Engineer: The target is the ubiquitin-like-conjugating enzyme ATG10 from Candida albicans: MITNQQFNDNIEEFISIMLANLKLKGTDFEFSVNNNYVNKWNIDKMYSFVSVSVKQLRIDFTISFDDLYGVPLLNMRLYDNDTFLTSPMAQRTLAVGICRVDLHNHHLLQQPWLQVHPCETLQTIDSHLKNTPTCKYNSVIQYLCCWFGLYGLPSIFPQFSVRPNIYINNVQSCKIK

The starting design is a 66-residue minibinder: MTKEQLELLKAQFDFLYTFLADEYDEELVEKTMEFAIDVFLKNFPGVDKEEVREKMREYIEKELKQ

Co-folded model of the target and the binder:
Amino acid sequence: MITNQQFNDNIEEFISIMLANLKLKGTDFEFSVNNNYVNKWNIDKMYSFVSVSVKQLRIDFTISFDDLYGVPLLNMRLYDNDTFLTSPMAQRTLAVGICRVDLHNHHLLQQPWLQVHPCETLQTIDSHLKNTPTCKYNSVIQYLCCWFGLYGLPSIFPQFSVRPNIYINNVQSCKIK
Amino acid sequence: MTKEQLELLKAQFDFLYTFLADEYDEELVEKTMEFAIDVFLKNFPGVDKEEVREKMREYIEKELKQ
């Protein structure tokens, strides 16, 4: 579990790491990042925005933080040939159904966005990180990476993954514990 | 287990392991695979755990032990 302040302090670095490692697996197609930014909604609330395209599909998503539950939130808009997909159409487009998506007013942007509801709790991430005490990134970045892998974009589109060869000639050492 | 379910598990494992490790570590790979499988089976309880484990070991052998 992380705090809103920890989220705010790390979300820009997390997005940079995520985008640097993200790839499309199982096809010769490439994706493109149309836009990305981190913005302040107000003094205490930050969010990221990312737009990616693969062929005729455009995926806009935001990552923000829910103070009440101490969890990141994924909101999304899907477009197929520039046609906005409603909740049922988006659910059918998503490959696995592990995450349920429903249309809600975005808790920051105040506009209709699909909200992704993770099926499992964040305590499993905390338990895993305690049992695998490696130090590639600070603990908040590691938490966000695990969250994103379990409940973020790859859990919705499994074709999105990271580079298949995971070895690293450690050009950057662990920075913090 | 469906093809889509297996691809999800592979993607989740890739993210979990890539961001935890700087280099190949057999013990960490095993712990991360088991964690990913445990989360997966909570979402898909009708899937046979040993079948999933076998498919993931094949994937890991092919992709990480090059």

Where does it sit?

Analyst: Its first two helices and their connecting loop cover a largely hydrophobic patch around target Phe148, Leu150 and Val162, bordered by polar residues such as Lys25, His128 and Gln142. All structures and outcomes here are computed, with nothing measured in a laboratory.

Engineer: The first trial is Phe19→Tyr, in the binder's loop. What happens?

Analyst: Phe19 rests against target Ile17, Asn21, Tyr137, Cys145 and Val162. The edit ranks lower. Tyrosine hydrogen-bonds to Asn21 but leaves Val162, suggesting that a hydroxyl fits this mostly nonpolar pocket poorly.

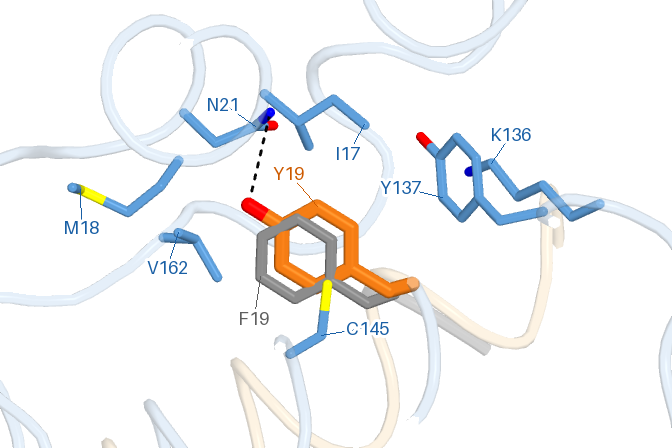
Phe19→Tyr, with the old side chain gray, the new one orange and target residues, including Asn21 and Val162, blue. Each close-up shows one of several predicted models, with close polar atoms joined by dashes; only those that persist from model to model count as bonds in the text.

Engineer: What about Glu23→Trp, further along the loop?

Analyst: Glu23 has no lasting contact with the target. Tryptophan comes out behind in the prediction. It reaches target Cys174 and Lys177, but helix 1 loses contacts with target Leu150 and Ser161, possibly a poor trade.

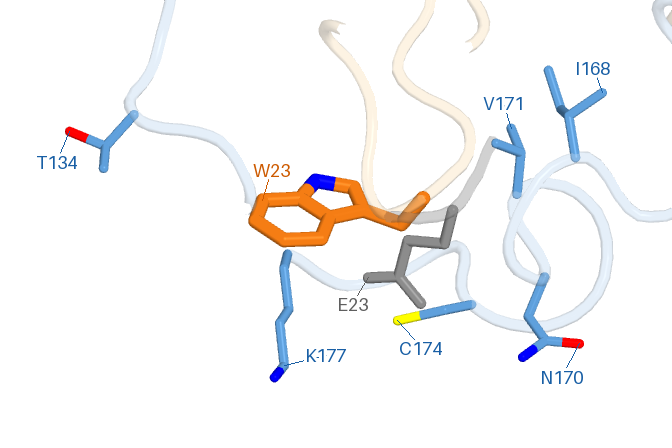
Glu23→Trp near target Cys174 and Lys177.

Engineer: And Glu63→Val in helix 3?

Analyst: Glu63 only grazes target Pro164. The ranking is essentially unchanged. Valine is just as peripheral, which may explain the indifference.

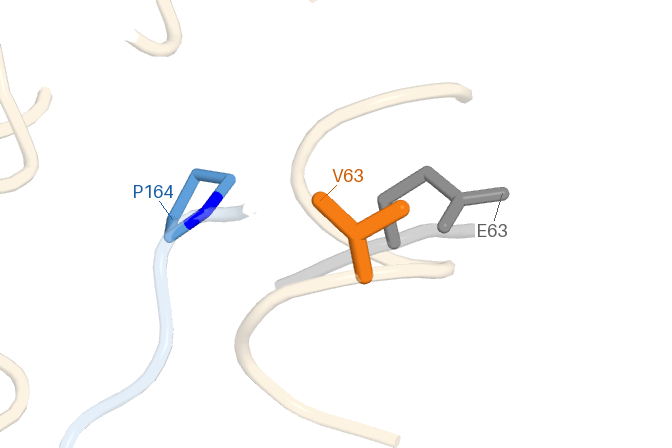
Glu63→Val beside target Pro164.

Engineer: How does Gln12→Ile fare in helix 1?

Analyst: Gln12 lies against target Leu150 and hydrogen-bonds to its backbone. Isoleucine ranks about level. It touches target Ile98 instead, perhaps offsetting the lost interactions.

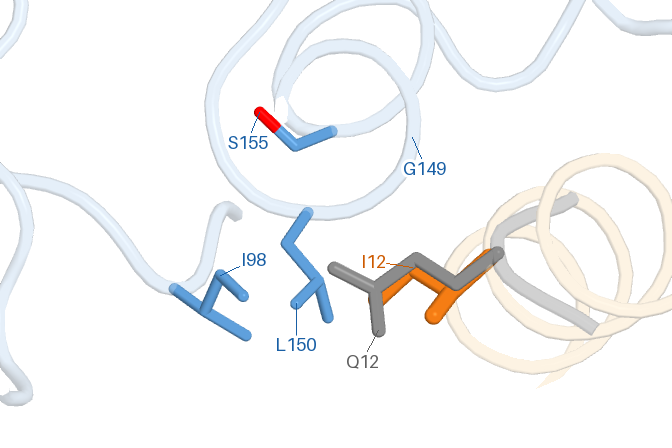
Gln12→Ile with target Ile98 and Leu150.

Engineer: What does Leu64→Ser do in helix 3?

Analyst: Leu64 scarcely reaches target Pro164. The prediction hardly moves, although the serine's backbone hydrogen-bonds to target Asn169. The starting sequence remains the working design.

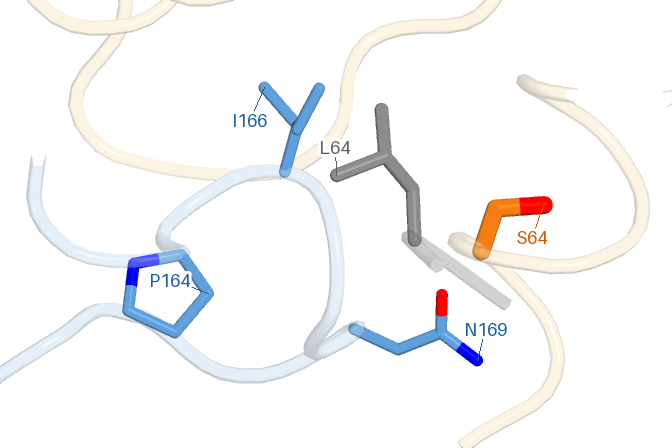
Leu64→Ser near target Pro164 and Asn169.

Engineer: Back in helix 1, what about Glu7→Leu?

Analyst: Glu7 brushes target Lys25 and Pro158. Leucine comes out ahead in the prediction and joins the working design. It settles against target Pro158 and Gln159, and an uncharged side chain probably suits the proline ring better than a carboxylate does.

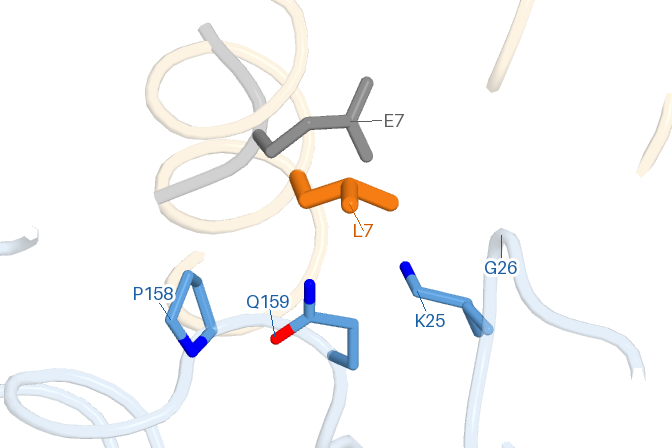
Glu7→Leu with target Lys25, Pro158 and Gln159.

Engineer: How does the pair Leu16→Ile + Leu20→Arg do?

Analyst: Leu16, in helix 1, touches target Cys146 and Leu150, while Leu20, in the loop, meets target His128, Thr132 and Gln142. The pair outperforms the working design in silico, and both edits are kept. Ile16 retains the same partners. Arg20 hydrogen-bonds to Gln142 and to both the side chain and backbone of Thr132. That polar network is a plausible cause, but neither edit is tested alone.

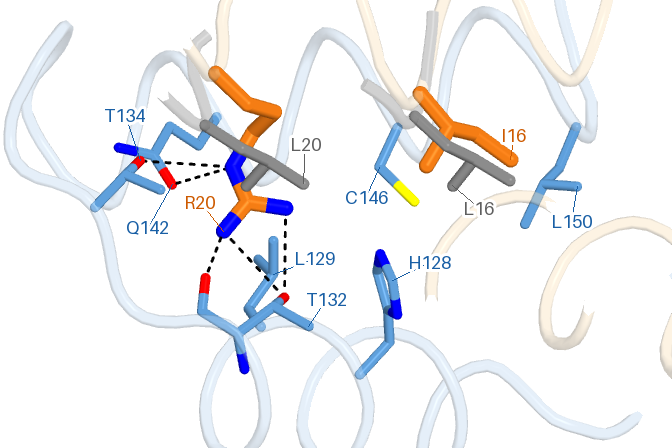
Leu16→Ile + Leu20→Arg with target Thr132, Gln142, Cys146 and Leu150.

Engineer: What about Leu28→Asn in helix 2?

Analyst: Leu28 leans on target Thr132. The edit is computed to be unfavorable. Asparagine contacts target Pro133 instead, and binder Arg20 loses its hold on target Thr134. Leucine may help seat this target loop against the binder.

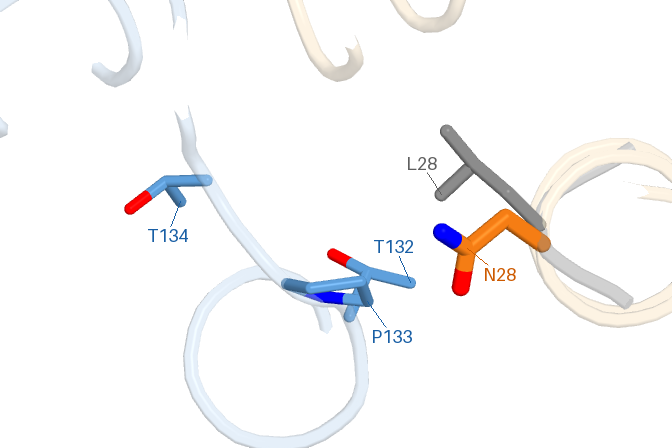
Leu28→Asn beside target Thr132, Pro133 and Thr134.

Engineer: And Leu7→Gln?

Analyst: Leu7 lies along target Pro158 and Gln159. Glutamine ranks about the same, so leucine stays. Glutamine preserves both contacts and hydrogen-bonds to the backbone of target Lys25, so the position apparently need not be strictly hydrophobic.

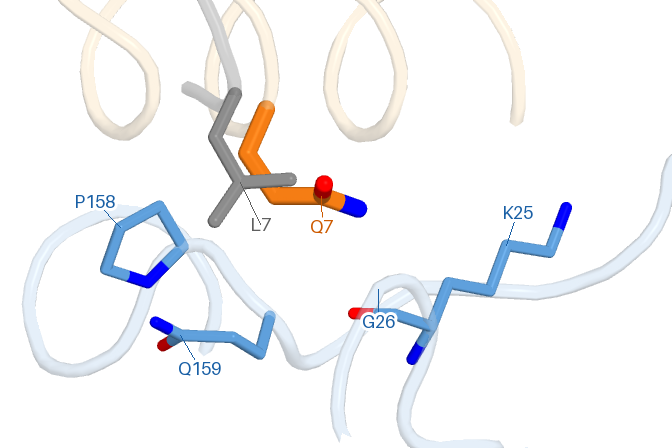
Leu7→Gln with target Lys25, Pro158 and Gln159.

Engineer: What happens with Ala21→Gln in the loop?

Analyst: The backbone of Ala21 hydrogen-bonds to target Lys136. Glutamine underperforms in silico. It touches target Cys135, but that bond disappears, as do bonds from binder Arg20 to target Thr134 and the Thr132 backbone. The larger side chain probably displaces the loop.

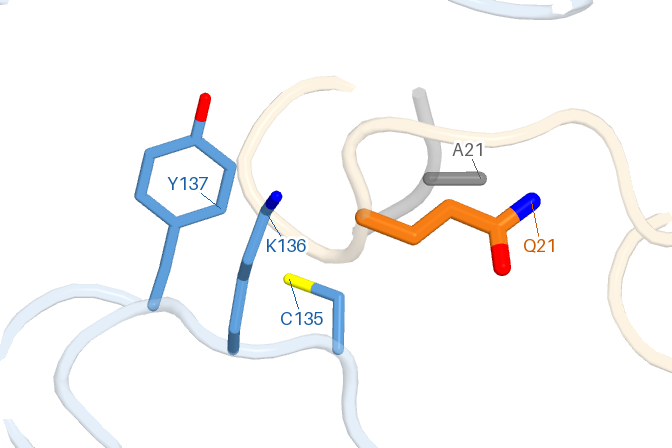
Ala21→Gln near target Cys135 and Lys136.

Engineer: How about Thr32→Ser in helix 2?

Analyst: Thr32 makes only glancing contact with target His128 in the working design. The prediction is about even, and threonine stays. Serine sits similarly, so the methyl group seems to contribute little.

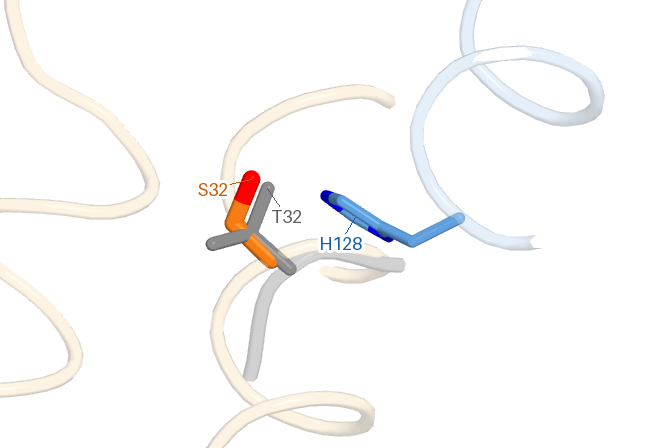
Thr32→Ser beside target His128.

Engineer: What comes of Leu7→Glu + Phe15→Tyr, both in helix 1?

Analyst: Leu7 covers target Pro158 and Gln159, and Phe15 nestles among target Cys145, Phe148, Gly149, Pro154, Ser161 and Val162. The pair ranks lower. Glu7 just skims Pro158, and Tyr15 loses Cys145. Since the first edit reverses an earlier gain, the tyrosine's own effect is unclear.

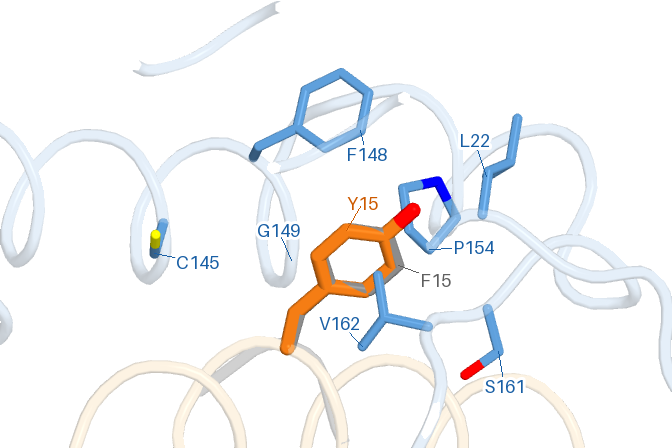
Phe15→Tyr among target Cys145, Phe148, Pro154 and Val162.

Engineer: And Arg20→Glu?

Analyst: Arg20 hydrogen-bonds to target Thr132 and Gln142, and through its backbone to Thr134. Glutamate comes out behind in the prediction. It bonds to target His128 and still touches Thr132, but the earlier network is gone. The likely reason is that glutamate is shorter and cannot donate hydrogen bonds as arginine does.

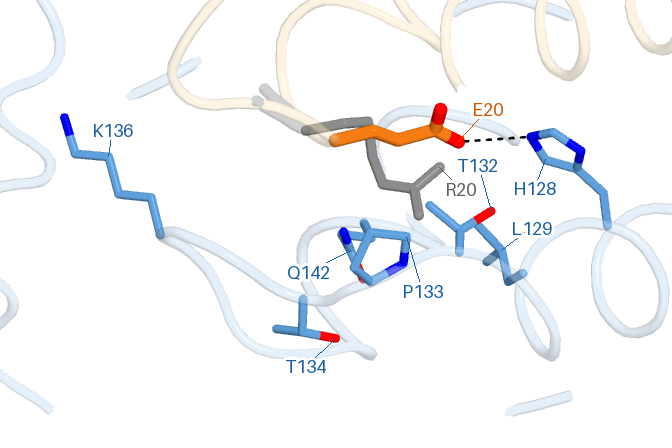
Arg20→Glu with target His128, Thr132, Thr134 and Gln142.

Engineer: What about Leu7→Thr + Asn43→Met?

Analyst: Leu7 contacts target Pro158 and Gln159, and Asn43, in helix 2, contacts target Ile98. Together the edits are computed to be unfavorable. Thr7 keeps only Pro158, Met43 adds target Cys119, and binder Asp14 loses its hydrogen bond to target Ser161. Either edit could be responsible.

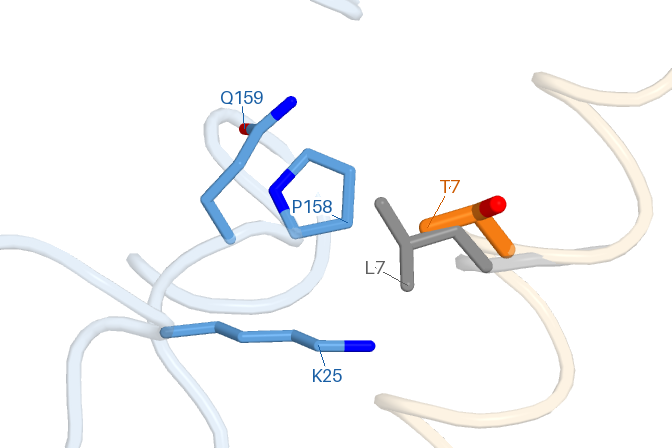
Leu7→Thr near target Pro158 and Gln159.

Engineer: How does Phe15→Leu fare?

Analyst: Phe15 occupies the pocket around target Phe148, Gly149, Pro154 and Val162. Leucine underperforms in silico. It keeps those neighbors but misses target Cys145 and Ser161, so it probably fills the space less fully than the ring.

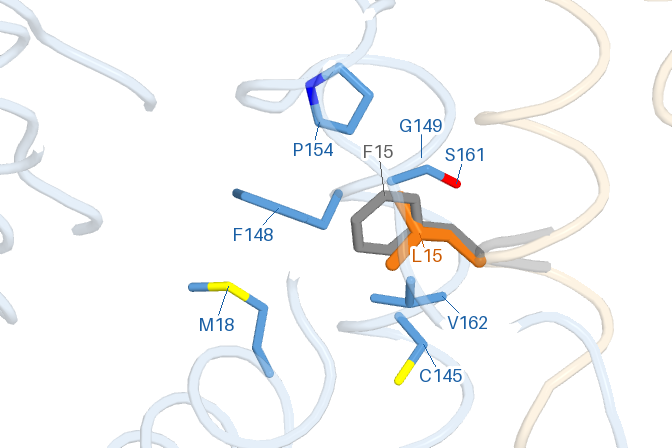
Phe15→Leu among target Cys145, Phe148, Pro154 and Ser161.

Engineer: And Phe15→Ile?

Analyst: Against phenylalanine in that same pocket, isoleucine probably ranks lower, though this is less certain. It retains target Ser161 but loses Cys145, again suggesting that a smaller, branched side chain fits less well.

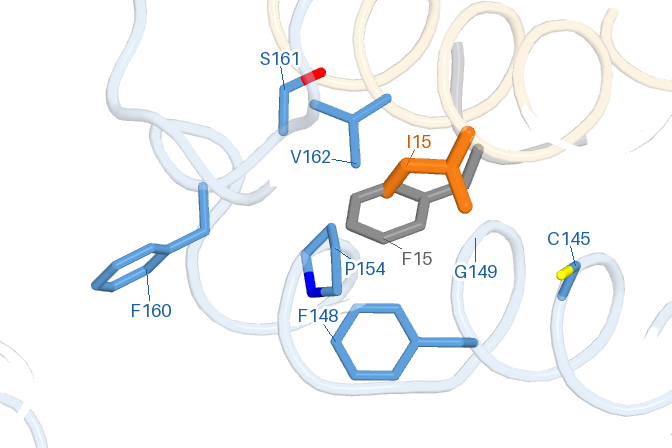
Phe15→Ile among target Cys145, Phe148, Ser161 and Val162.

Engineer: What does Gln12→Ala do?

Analyst: In the working design, Gln12 touches target Leu150 without its original hydrogen bond. Alanine ranks higher and is kept. It only brushes target Gly149 and Leu150, so its own contacts do not explain the gain. Elsewhere, binder Glu4 and Leu8 reach target Ala95 and binder Phe40 reaches target Ile98, while Leu7 leaves target Gln159. Since isoleucine makes no difference in the earlier trial, small size may be what lets the helices settle.

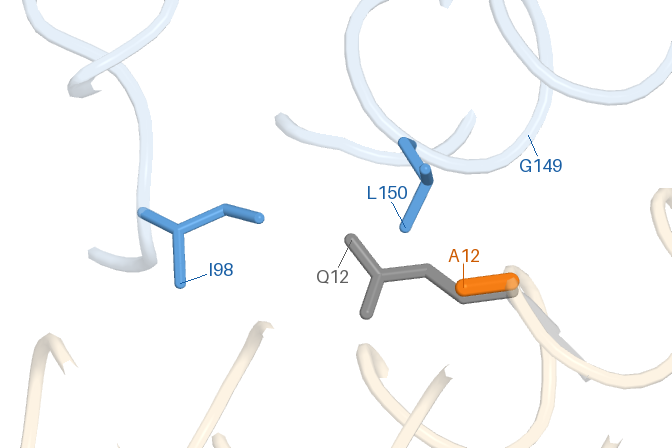
Gln12→Ala near target Ile98, Gly149 and Leu150.

Engineer: Which design is best overall?

Analyst: The one carrying Glu7→Leu + Gln12→Ala + Leu16→Ile + Leu20→Arg. It ranks far higher than the start, and its interface is predicted with confidence. Its sequence is: MTKEQLLLLKAAFDFIYTFRADEYDEELVEKTMEFAIDVFLKNFPGVDKEEVREKMREYIEKELKQ

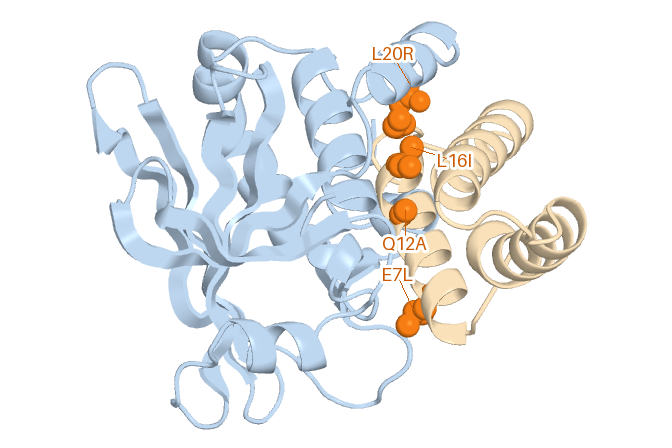
The final complex, with the target pale blue, the binder pale orange and the side chains that differ from the start as orange spheres.

Engineer: So what does this target want from a binder?

Analyst: The predictions favor a hydrophobic center: binder Phe15 in the pocket around target Phe148, Phe19 against target Ile17 and Tyr137, and an aliphatic residue at 16 against target Cys146 and Leu150. Nearby, they favor a small residue at 12, and uncharged leucine or glutamine at 7 over target Pro158. At the polar edge, they favor Arg20 bonding to target Thr132 and Gln142, supported by Ala21 and Leu28. Binder Asp14, Phe35 and Phe44 also contact the target in the model, but no trial tests them.

The predictions argue against tyrosine at 19, smaller aliphatic residues at 15, glutamate at 7 or 20, glutamine at 21, tryptophan at 23 and asparagine at 28. The edits at peripheral positions 32, 63 and 64 change little. A new hydrogen bond or contact often brings no predicted gain when it displaces existing ones.